# Side-chain swaps in a nanobody against a Bacillota ATP-binding protein

The target was an ATP-binding protein from Bacillota.

Target sequence: METVSLVIPSDPKYVTTLRLVTASIARKMGFDIEAVDDLRVCVSEAVNYLFPFNDQIQVKFSEEEDRIVITIIAKAPFDDSKEGRLHRMIMESLLDGVEDREDGLVLSKGL

Starting nanobody (VHH), numbered sequentially rather than by an antibody scheme: QVQLQESGGGLVQAGGSLRLSCAASGNLDSLYLLGWYRQAPGKEREFVAAIFRGRITLYADSVKGRFTISRDNAKNTVYLQMNSLKPEDTAVYYCASFLDKYWGQGTQVTVSS

In silico complex, binder last:
Amino acid sequence: METVSLVIPSDPKYVTTLRLVTASIARKMGFDIEAVDDLRVCVSEAVNYLFPFNDQIQVKFSEEEDRIVITIIAKAPFDDSKEGRLHRMIMESLLDGVEDREDGLVLSKGL
Amino acid sequence: QVQLQESGGGLVQAGGSLRLSCAASGNLDSLYLLGWYRQAPGKEREFVAAIFRGRITLYADSVKGRFTISRDNAKNTVYLQMNSLKPEDTAVYYCASFLDKYWGQGTQVTVSS
């Protein structure tokens, strides 16, 4: 099982880099353009929400059979606030899985 | 940089209808997820509706069935059709780019009883 890992400072200017890495990996896995756009959006949404709580964020990309799995390692205070629920609703509309963990968030989407 | 310009606000009687427009420009990411917030005096800004490149729509519970969001991709213009308006809908309505966390100047909607 191979993973690609990226660590970025919590600074909006690096979100574009994260989007490019996400798009590159998703394209190589065989996702179509619409799915690649959905993945870029969700990774951006998750990371932008987490920036205020973290000095840096680690993002791991892996493949499980025919699924991309994106593991975000960060302090992740997803709660029942209106803002938190909107972020969650957006991601759940676009992905197959959105899983909260003690140390972050796991996003997944099948081919 | 994203640019958002709202229009179509005004005064309308309860039970009436109004259509808001938002002319949007920017890169593909900025225009991917557009929609509307609103803010009534003395209240926090609240989500109203969003549209994902014209294929998936989301609504706040308070407006479901009364409001419809739509998008003209050729013009990059987002519309909010507001029917069966209530005094509680009185607010400044802001067009928003959710990924940029950016919103426009707003347009006033006032619903009189």
């Amino acid at each position: 099982m191979e993973t690609v890992s990226l660590v970025i400072p919590s600074d909006p200017k690096y979100v574009t880099t994260l989007r490019l890495v996400t798009a590159s990996i998703a394209r190589k896995m065989g996702f179509d353009i619409e799915a690649v756009d959905d993945l870029r959006v969700c990774v951006s949404e998750a990371v932008n929400y987490l920036f205020p709580f973290n000095d840096q964020i680690q993002v791991k990309f892996s493949e499980e059979e025919d699924r991309i799995v994106i593991t975000i390692i960060a302090k992740a205070p997803f709660d029942d606030s209106k803002e938190g629920r909107l972020h969650r609703m957006i991601m759940e509309s676009l992905l197959d899985g959105v899983e909260d963990r003690e140390d972050g968030l796991v996003l997944s989407k099948g081919l | 940089q994203v640019q958002l310009q709202e229009s179509g606000g005004g005064l309308v009687q309860a039970g009436g209808s109004l259509r808001l427009s938002c002319a949007a420009s920017g890169n593909l990411d900025s225009l991917y997820l557009l929609g509307w917030y609103r803010q009534a005096p003395g209240k926090e800004r609240e989500f109203v509706a969003a549209i994902f490149r014209g294929r998936i729509t989301l609504y706040a519970d308070s407006v479901k069935g009364r409001f419809t969001i739509s998008r003209d991709n050729a013009k990059n213009t987002v519309y909010l059709q507001m029917n069966s308006l209530k005094p509680e809908d009185t607010a400044v309505y802001y067009c928003a780019s959710f990924l940029d966390k950016y919103w426009g100047q707003g347009t006033q909607v006032t619903v009189s009883s």

All structures and outcomes described here were computed, and none was measured in an experiment.

## F52->P/I56->L

The double swap F52->P/I56->L, in the binder's CDR2 loop, left predicted binding about the same. The starting nanobody could not be placed reliably on the target, so there were no old contacts to compare. In the mutant, P52 grazed target L94 and L56 found no lasting partner. The starting sequence remained the working design.

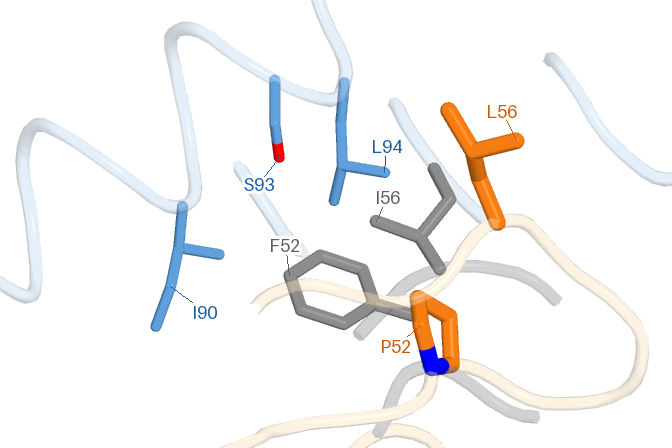
The F52->P/I56->L swaps, with old side chains in gray, new ones in orange, and target I90, S93 and L94 in blue. Only one of the repeated predictions is pictured each time, with dashes for its possible hydrogen bonds; only those that persist from model to model count as bonds in the text.

## Y59->F

With Y59->F in CDR2, the nanobody was neither a better nor a poorer predicted binder. The ring, now without its hydroxyl, made only glancing contact with target M89. The swap was dropped.

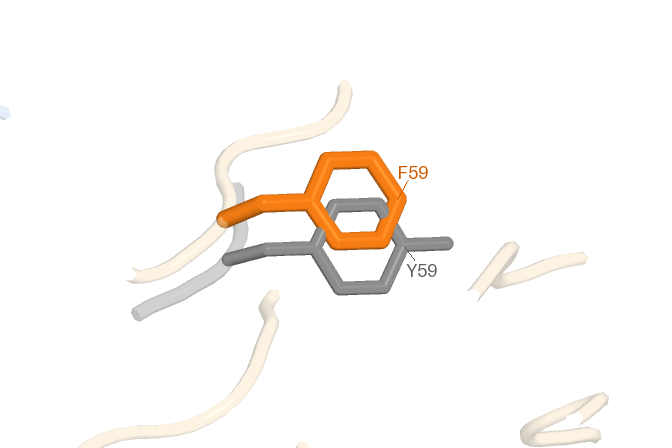
The Y59->F swap, with no target residue near enough to draw.

## Y32->S/R53->L

Combining Y32->S in CDR1 with R53->L in CDR2 made no appreciable difference to predicted binding. The binder lost an aromatic ring and a positive charge, but its placement stayed uncertain, leaving no contacts to interpret. Neither swap was kept.

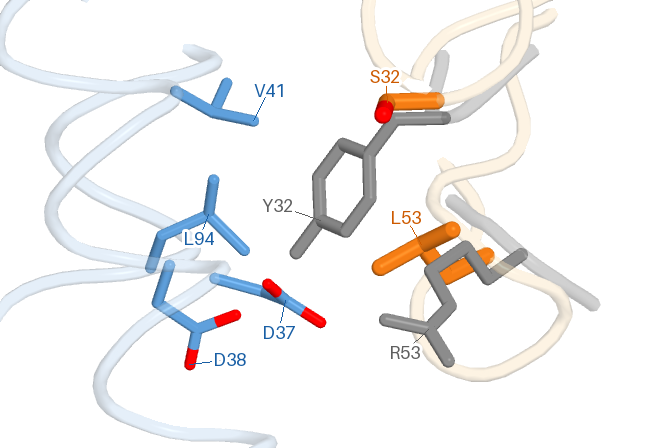
The Y32->S/R53->L swaps beside target D37, D38, V41 and L94.

## D29->E

The CDR1 swap D29->E gave a comparable predicted binder and was set aside. The longer acid lay against target R19 and formed salt bridges with both R19 and R40. These charges were complementary, yet pairing them brought no overall gain.

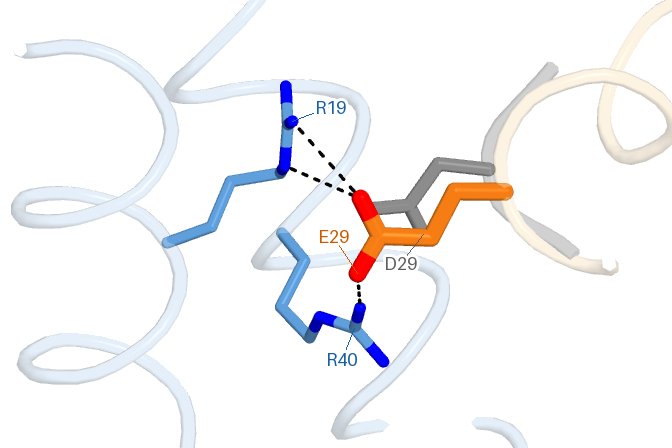
The D29->E swap beside target R19 and R40.

## R55->G

The CDR2 mutant R55->G was a better predicted binder and became the working design. G55 itself made no persistent contact, but the nanobody now had a defined pose. Binder D29 formed salt bridges with target R19 and R40, binder L33 rested on target I90, and binder F52 covered target I90 and L94.

The benefit was probably indirect. Glycine allows backbone angles that other residues disfavor, and either that freedom or the removal of a bulky side chain may have let the loop settle.

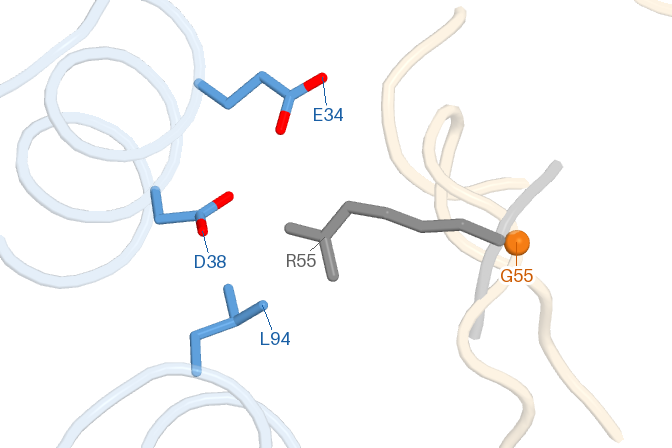
The R55->G swap with target E34, D38 and L94.

## D29->E in the G55 background

Repeated on the new working design, D29->E again left predicted binding essentially unchanged. Aspartate had paired with target R19 and R40, whereas glutamate only brushed R19. Binder Y32 gained a hydrogen bond to the backbone of target D38, which may have offset the loss. D29 was retained.

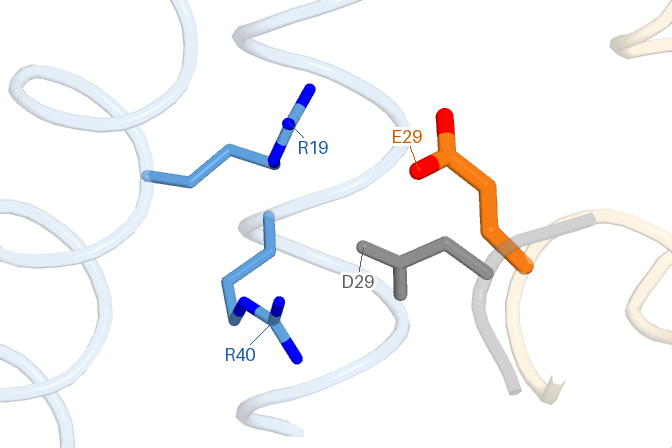
The D29->E swap in the G55 background, with target R19 and R40.

## L33->P

L33->P, in CDR1, produced an equivalent predicted binder and was not adopted. Leucine had lain on target I90, while proline met target V41 in a shifted pose. Binder D29 lost both salt bridges, and binder Y32 lost its hydrogen bond to target D38.

In exchange, binder R53 packed against target D37, and target R19 gained packing from binder L99 and a salt bridge from binder D100. One set of contacts apparently substituted for another.

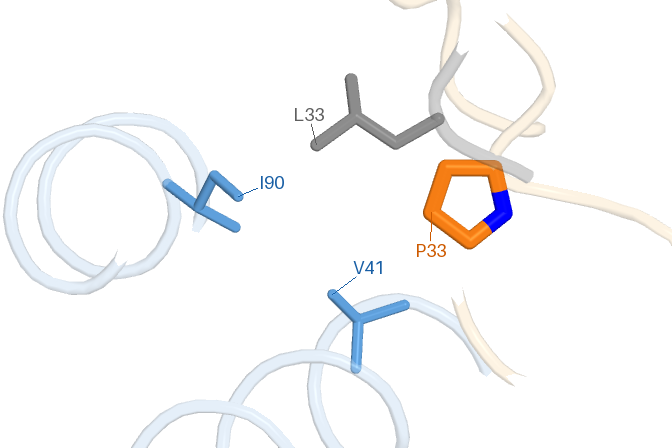
The L33->P swap with target V41 and I90.

## L33->I

Predicted binding held level with L33->I. The isomeric side chain sat on target I90 just as leucine had. Elsewhere, binder E44 gained a salt bridge to target K82, and binder F52 reached target S93. Binder F47 came away from target M89, however, and binder R53 lost its salt bridge to target D37. Gains and losses seemed to cancel, and L33 stayed.

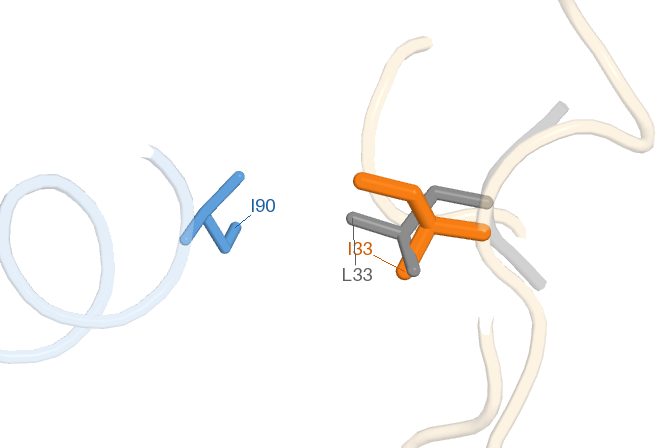
The L33->I swap next to target I90.

## F52->T

The F52->T mutant was about as good a predicted binder as the working design. Phenylalanine had covered target I90 and L94, whereas the small, polar threonine only skimmed target D38 and L94. Binder I56 and L58 gained packing on target L94 and S93, respectively, perhaps making up for the missing ring. The swap was not carried forward.

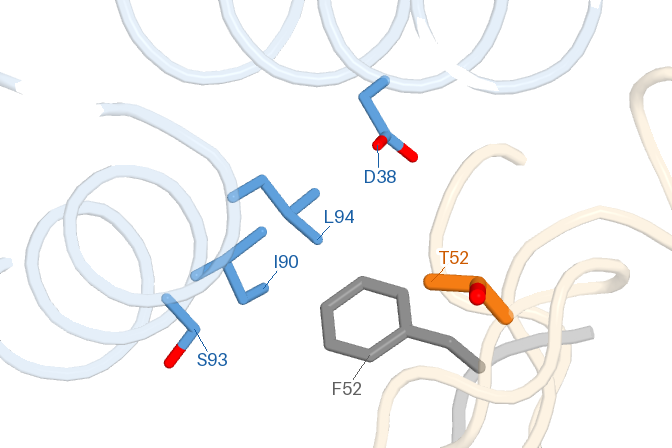
The F52->T swap with target D38, I90, S93 and L94.

## D29->T/F52->W

Together, D29->T/F52->W made a far poorer predicted binder, which was discarded. The working design had engaged target R19 and R40 through D29, and target I90 and L94 through F52, but the mutant had no dependable placement at all. Losing the charge, enlarging the ring, or both could have been responsible, since neither swap was tried alone.

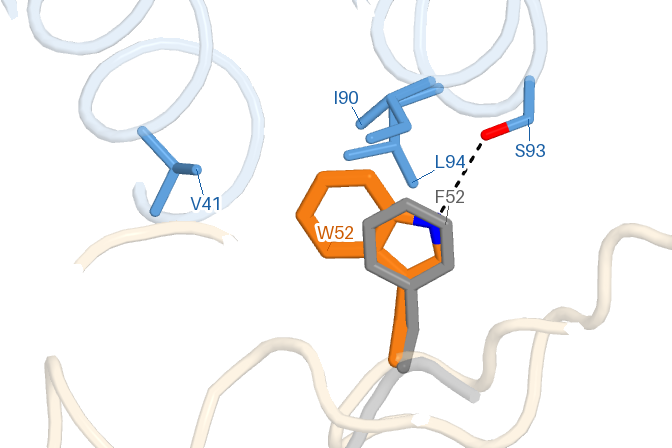
The F52->W swap with target V41, I90, S93 and L94.

## L33->F

L33->F yielded a poorer predicted binder and was rejected. Leucine had fitted against target I90, but with phenylalanine the nanobody no longer took up a well-defined position. Because isoleucine and proline had been tolerated, the likely difficulty was the size or shape of the aromatic ring.

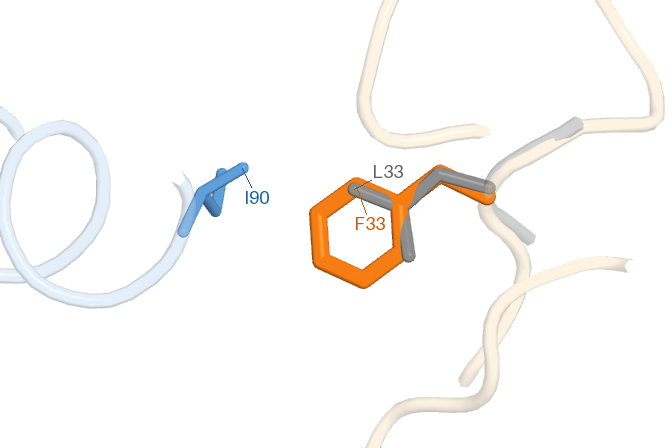
The L33->F swap next to target I90.

## F98->I

The CDR3 swap F98->I gave a better predicted binder and joined G55 in the working design. Phenylalanine had pressed against target L86, whereas isoleucine made only light contact with target L86 and I90. Binder F47 also lost its packing on target M89. These thinner contacts did not explain the gain, although a smaller side chain may have eased the fit of its neighbors.

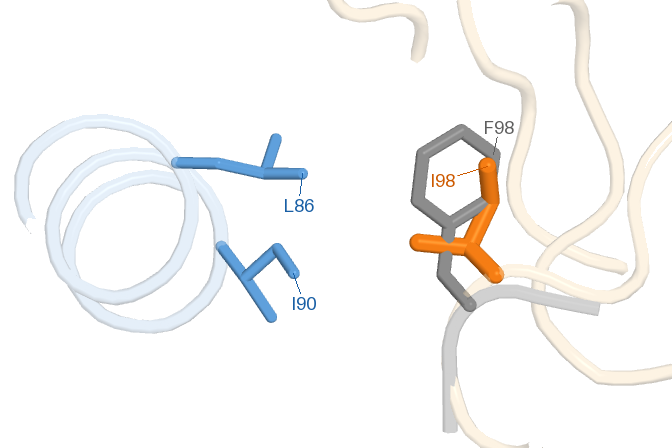
The F98->I swap with target L86 and I90.

## S30->D/K101->Y

The mutant carrying S30->D in CDR1 and K101->Y in CDR3 was a poorer predicted binder, and neither swap was kept. Binder position 30 had no stable partner before or after. Binder K101 had formed a salt bridge with target E83, while the uncharged tyrosine merely grazed target E45 and H87. Binder Y32 also stopped packing against target D37. The lost charge pair was a plausible cause, though an effect of the added aspartate could not be excluded.

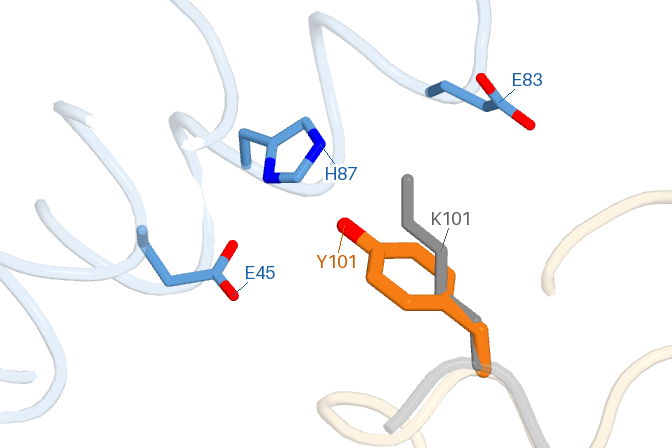
The K101->Y swap with target E45, E83 and H87.

## D29->Q/Y32->H

With D29->Q/Y32->H, the nanobody became a poorer predicted binder, so the working design stood. Neutral glutamine offered a hydrogen bond to target R19 in place of salt bridges to R19 and R40. Binder Y32 had lain across target D37 and V41 while hydrogen bonding to both the side chain and backbone of target D38. The shorter histidine kept only the V41 contact. Both swaps thinned the polar network of CDR1, and their shares of the loss could not be separated.

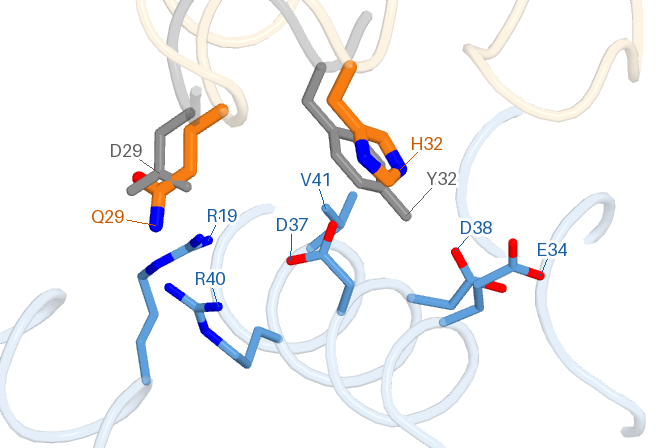
The D29->Q/Y32->H swaps with target R19, E34, D37, D38, R40 and V41.

## L33->F/I56->R

A far poorer predicted binder resulted from L33->F/I56->R, and it was discarded. Binder I56 had lightly touched target S93 and L94, whereas arginine formed a salt bridge with target D38. Binder Y37 and F47 gained packing on target L86 and M89, respectively.

However, F33 held no consistent contact, and target I90 lost its packing from both binder positions 33 and 52. The new contacts apparently could not compensate. L33->F had already been harmful alone in an earlier working design, but the part played by arginine remained uncertain.

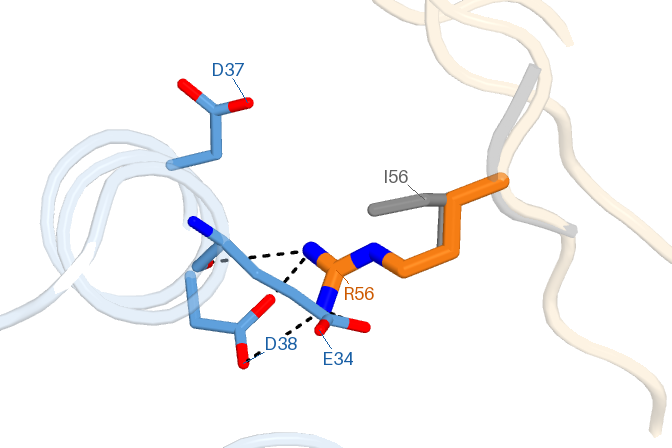
The I56->R swap, with the old binder laid onto the new pose, beside target E34, D37 and D38.

## L99->T

The single CDR3 swap L99->T made the nanobody a far poorer predicted binder and was rejected. Leucine had packed against target V41 and E45, while threonine scarcely reached V41. Leucine can cover both a valine and the nonpolar stem of a glutamate, and the shorter, more polar threonine probably left that surface poorly covered.

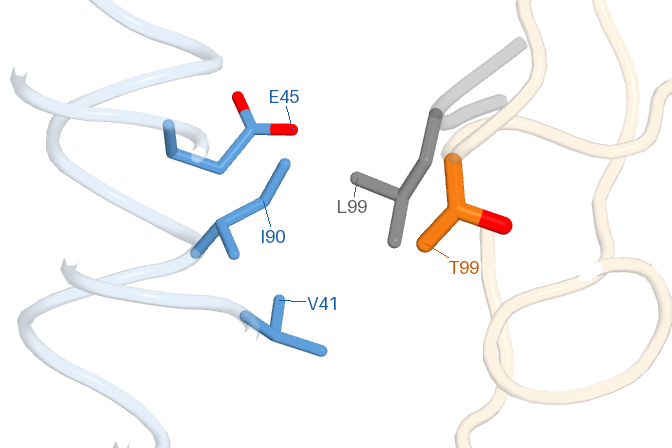
The L99->T swap with target V41, E45 and I90.

## G54->S/Y59->F

The CDR2 pair G54->S/Y59->F produced a better predicted binder, and both swaps entered the working design. Glycine had lacked a regular partner, and serine just reached target E34. Binder position 59 brushed target M89 with either ring. Such faint contacts did not account for the improvement. Y59->F had been neutral alone, but only in the poorly placed starting nanobody, so the credit could not be assigned to serine.

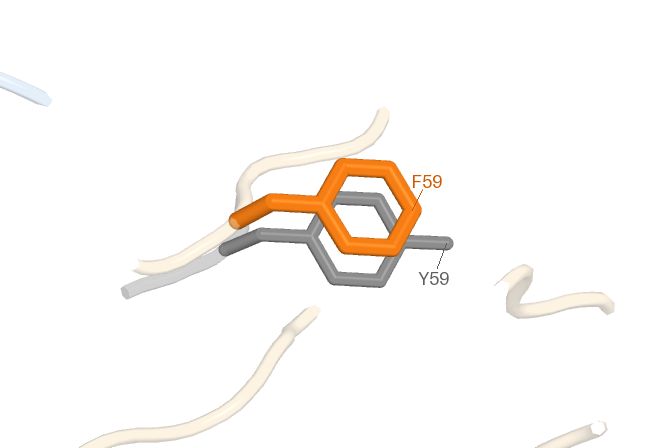
The Y59->F swap, with no target residue close enough to show.

## The design with G54->S/R55->G/Y59->F/F98->I

The best design overall carried G54->S/R55->G/Y59->F/F98->I. It was a far better predicted binder than the starting nanobody, and its interface was modelled with moderate confidence.

Final sequence: QVQLQESGGGLVQAGGSLRLSCAASGNLDSLYLLGWYRQAPGKEREFVAAIFRSGITLFADSVKGRFTISRDNAKNTVYLQMNSLKPEDTAVYYCASILDKYWGQGTQVTVSS

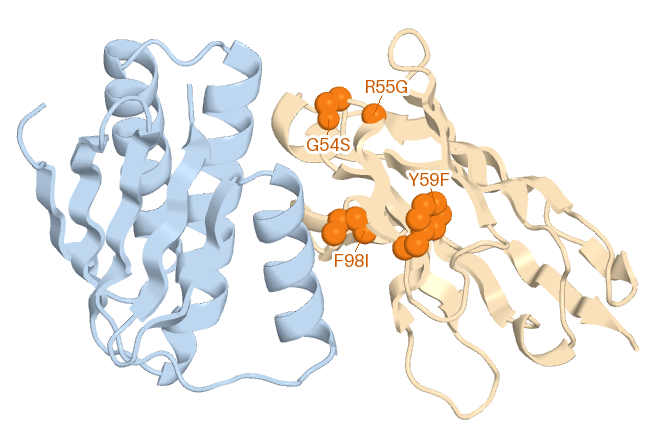
The whole final complex, with the target in pale blue, the binder in pale orange and side chains that differ from the start as orange spheres.

## What this target wanted from a binder

The predictions favored nonpolar side chains against the target's helices. The clearest case was binder L99 on target V41 and E45, where threonine alone caused a large loss. Binder position 33, on target I90, suited an aliphatic residue such as leucine or isoleucine. Binder F52 covered target I90 and L94, although threonine was tolerated there. Binder L58 on target M89 and I90, and framework F47 on target L86, completed the patch but were never varied.

Around this patch, the favored design paired binder D29 with target R19 and R40, binder R53 with target D37, and binder K101 with target E83. Binder Y32 combined ring packing on target D37 and V41 with hydrogen bonds to target D38. The need for each was less certain, because the losses came from double mutants, and some salt bridges disappeared in other mutants without a net penalty.

The predictions argued against phenylalanine at binder position 33, a short polar residue at 99, and the paired swaps that removed the charge at 29 or 101. They favored glycine at 55, isoleucine at 98, and serine at 54 together with phenylalanine at 59. All of these gains in predicted binding came from new residues that touched the target lightly or not at all, while the main contact residues stayed unchanged.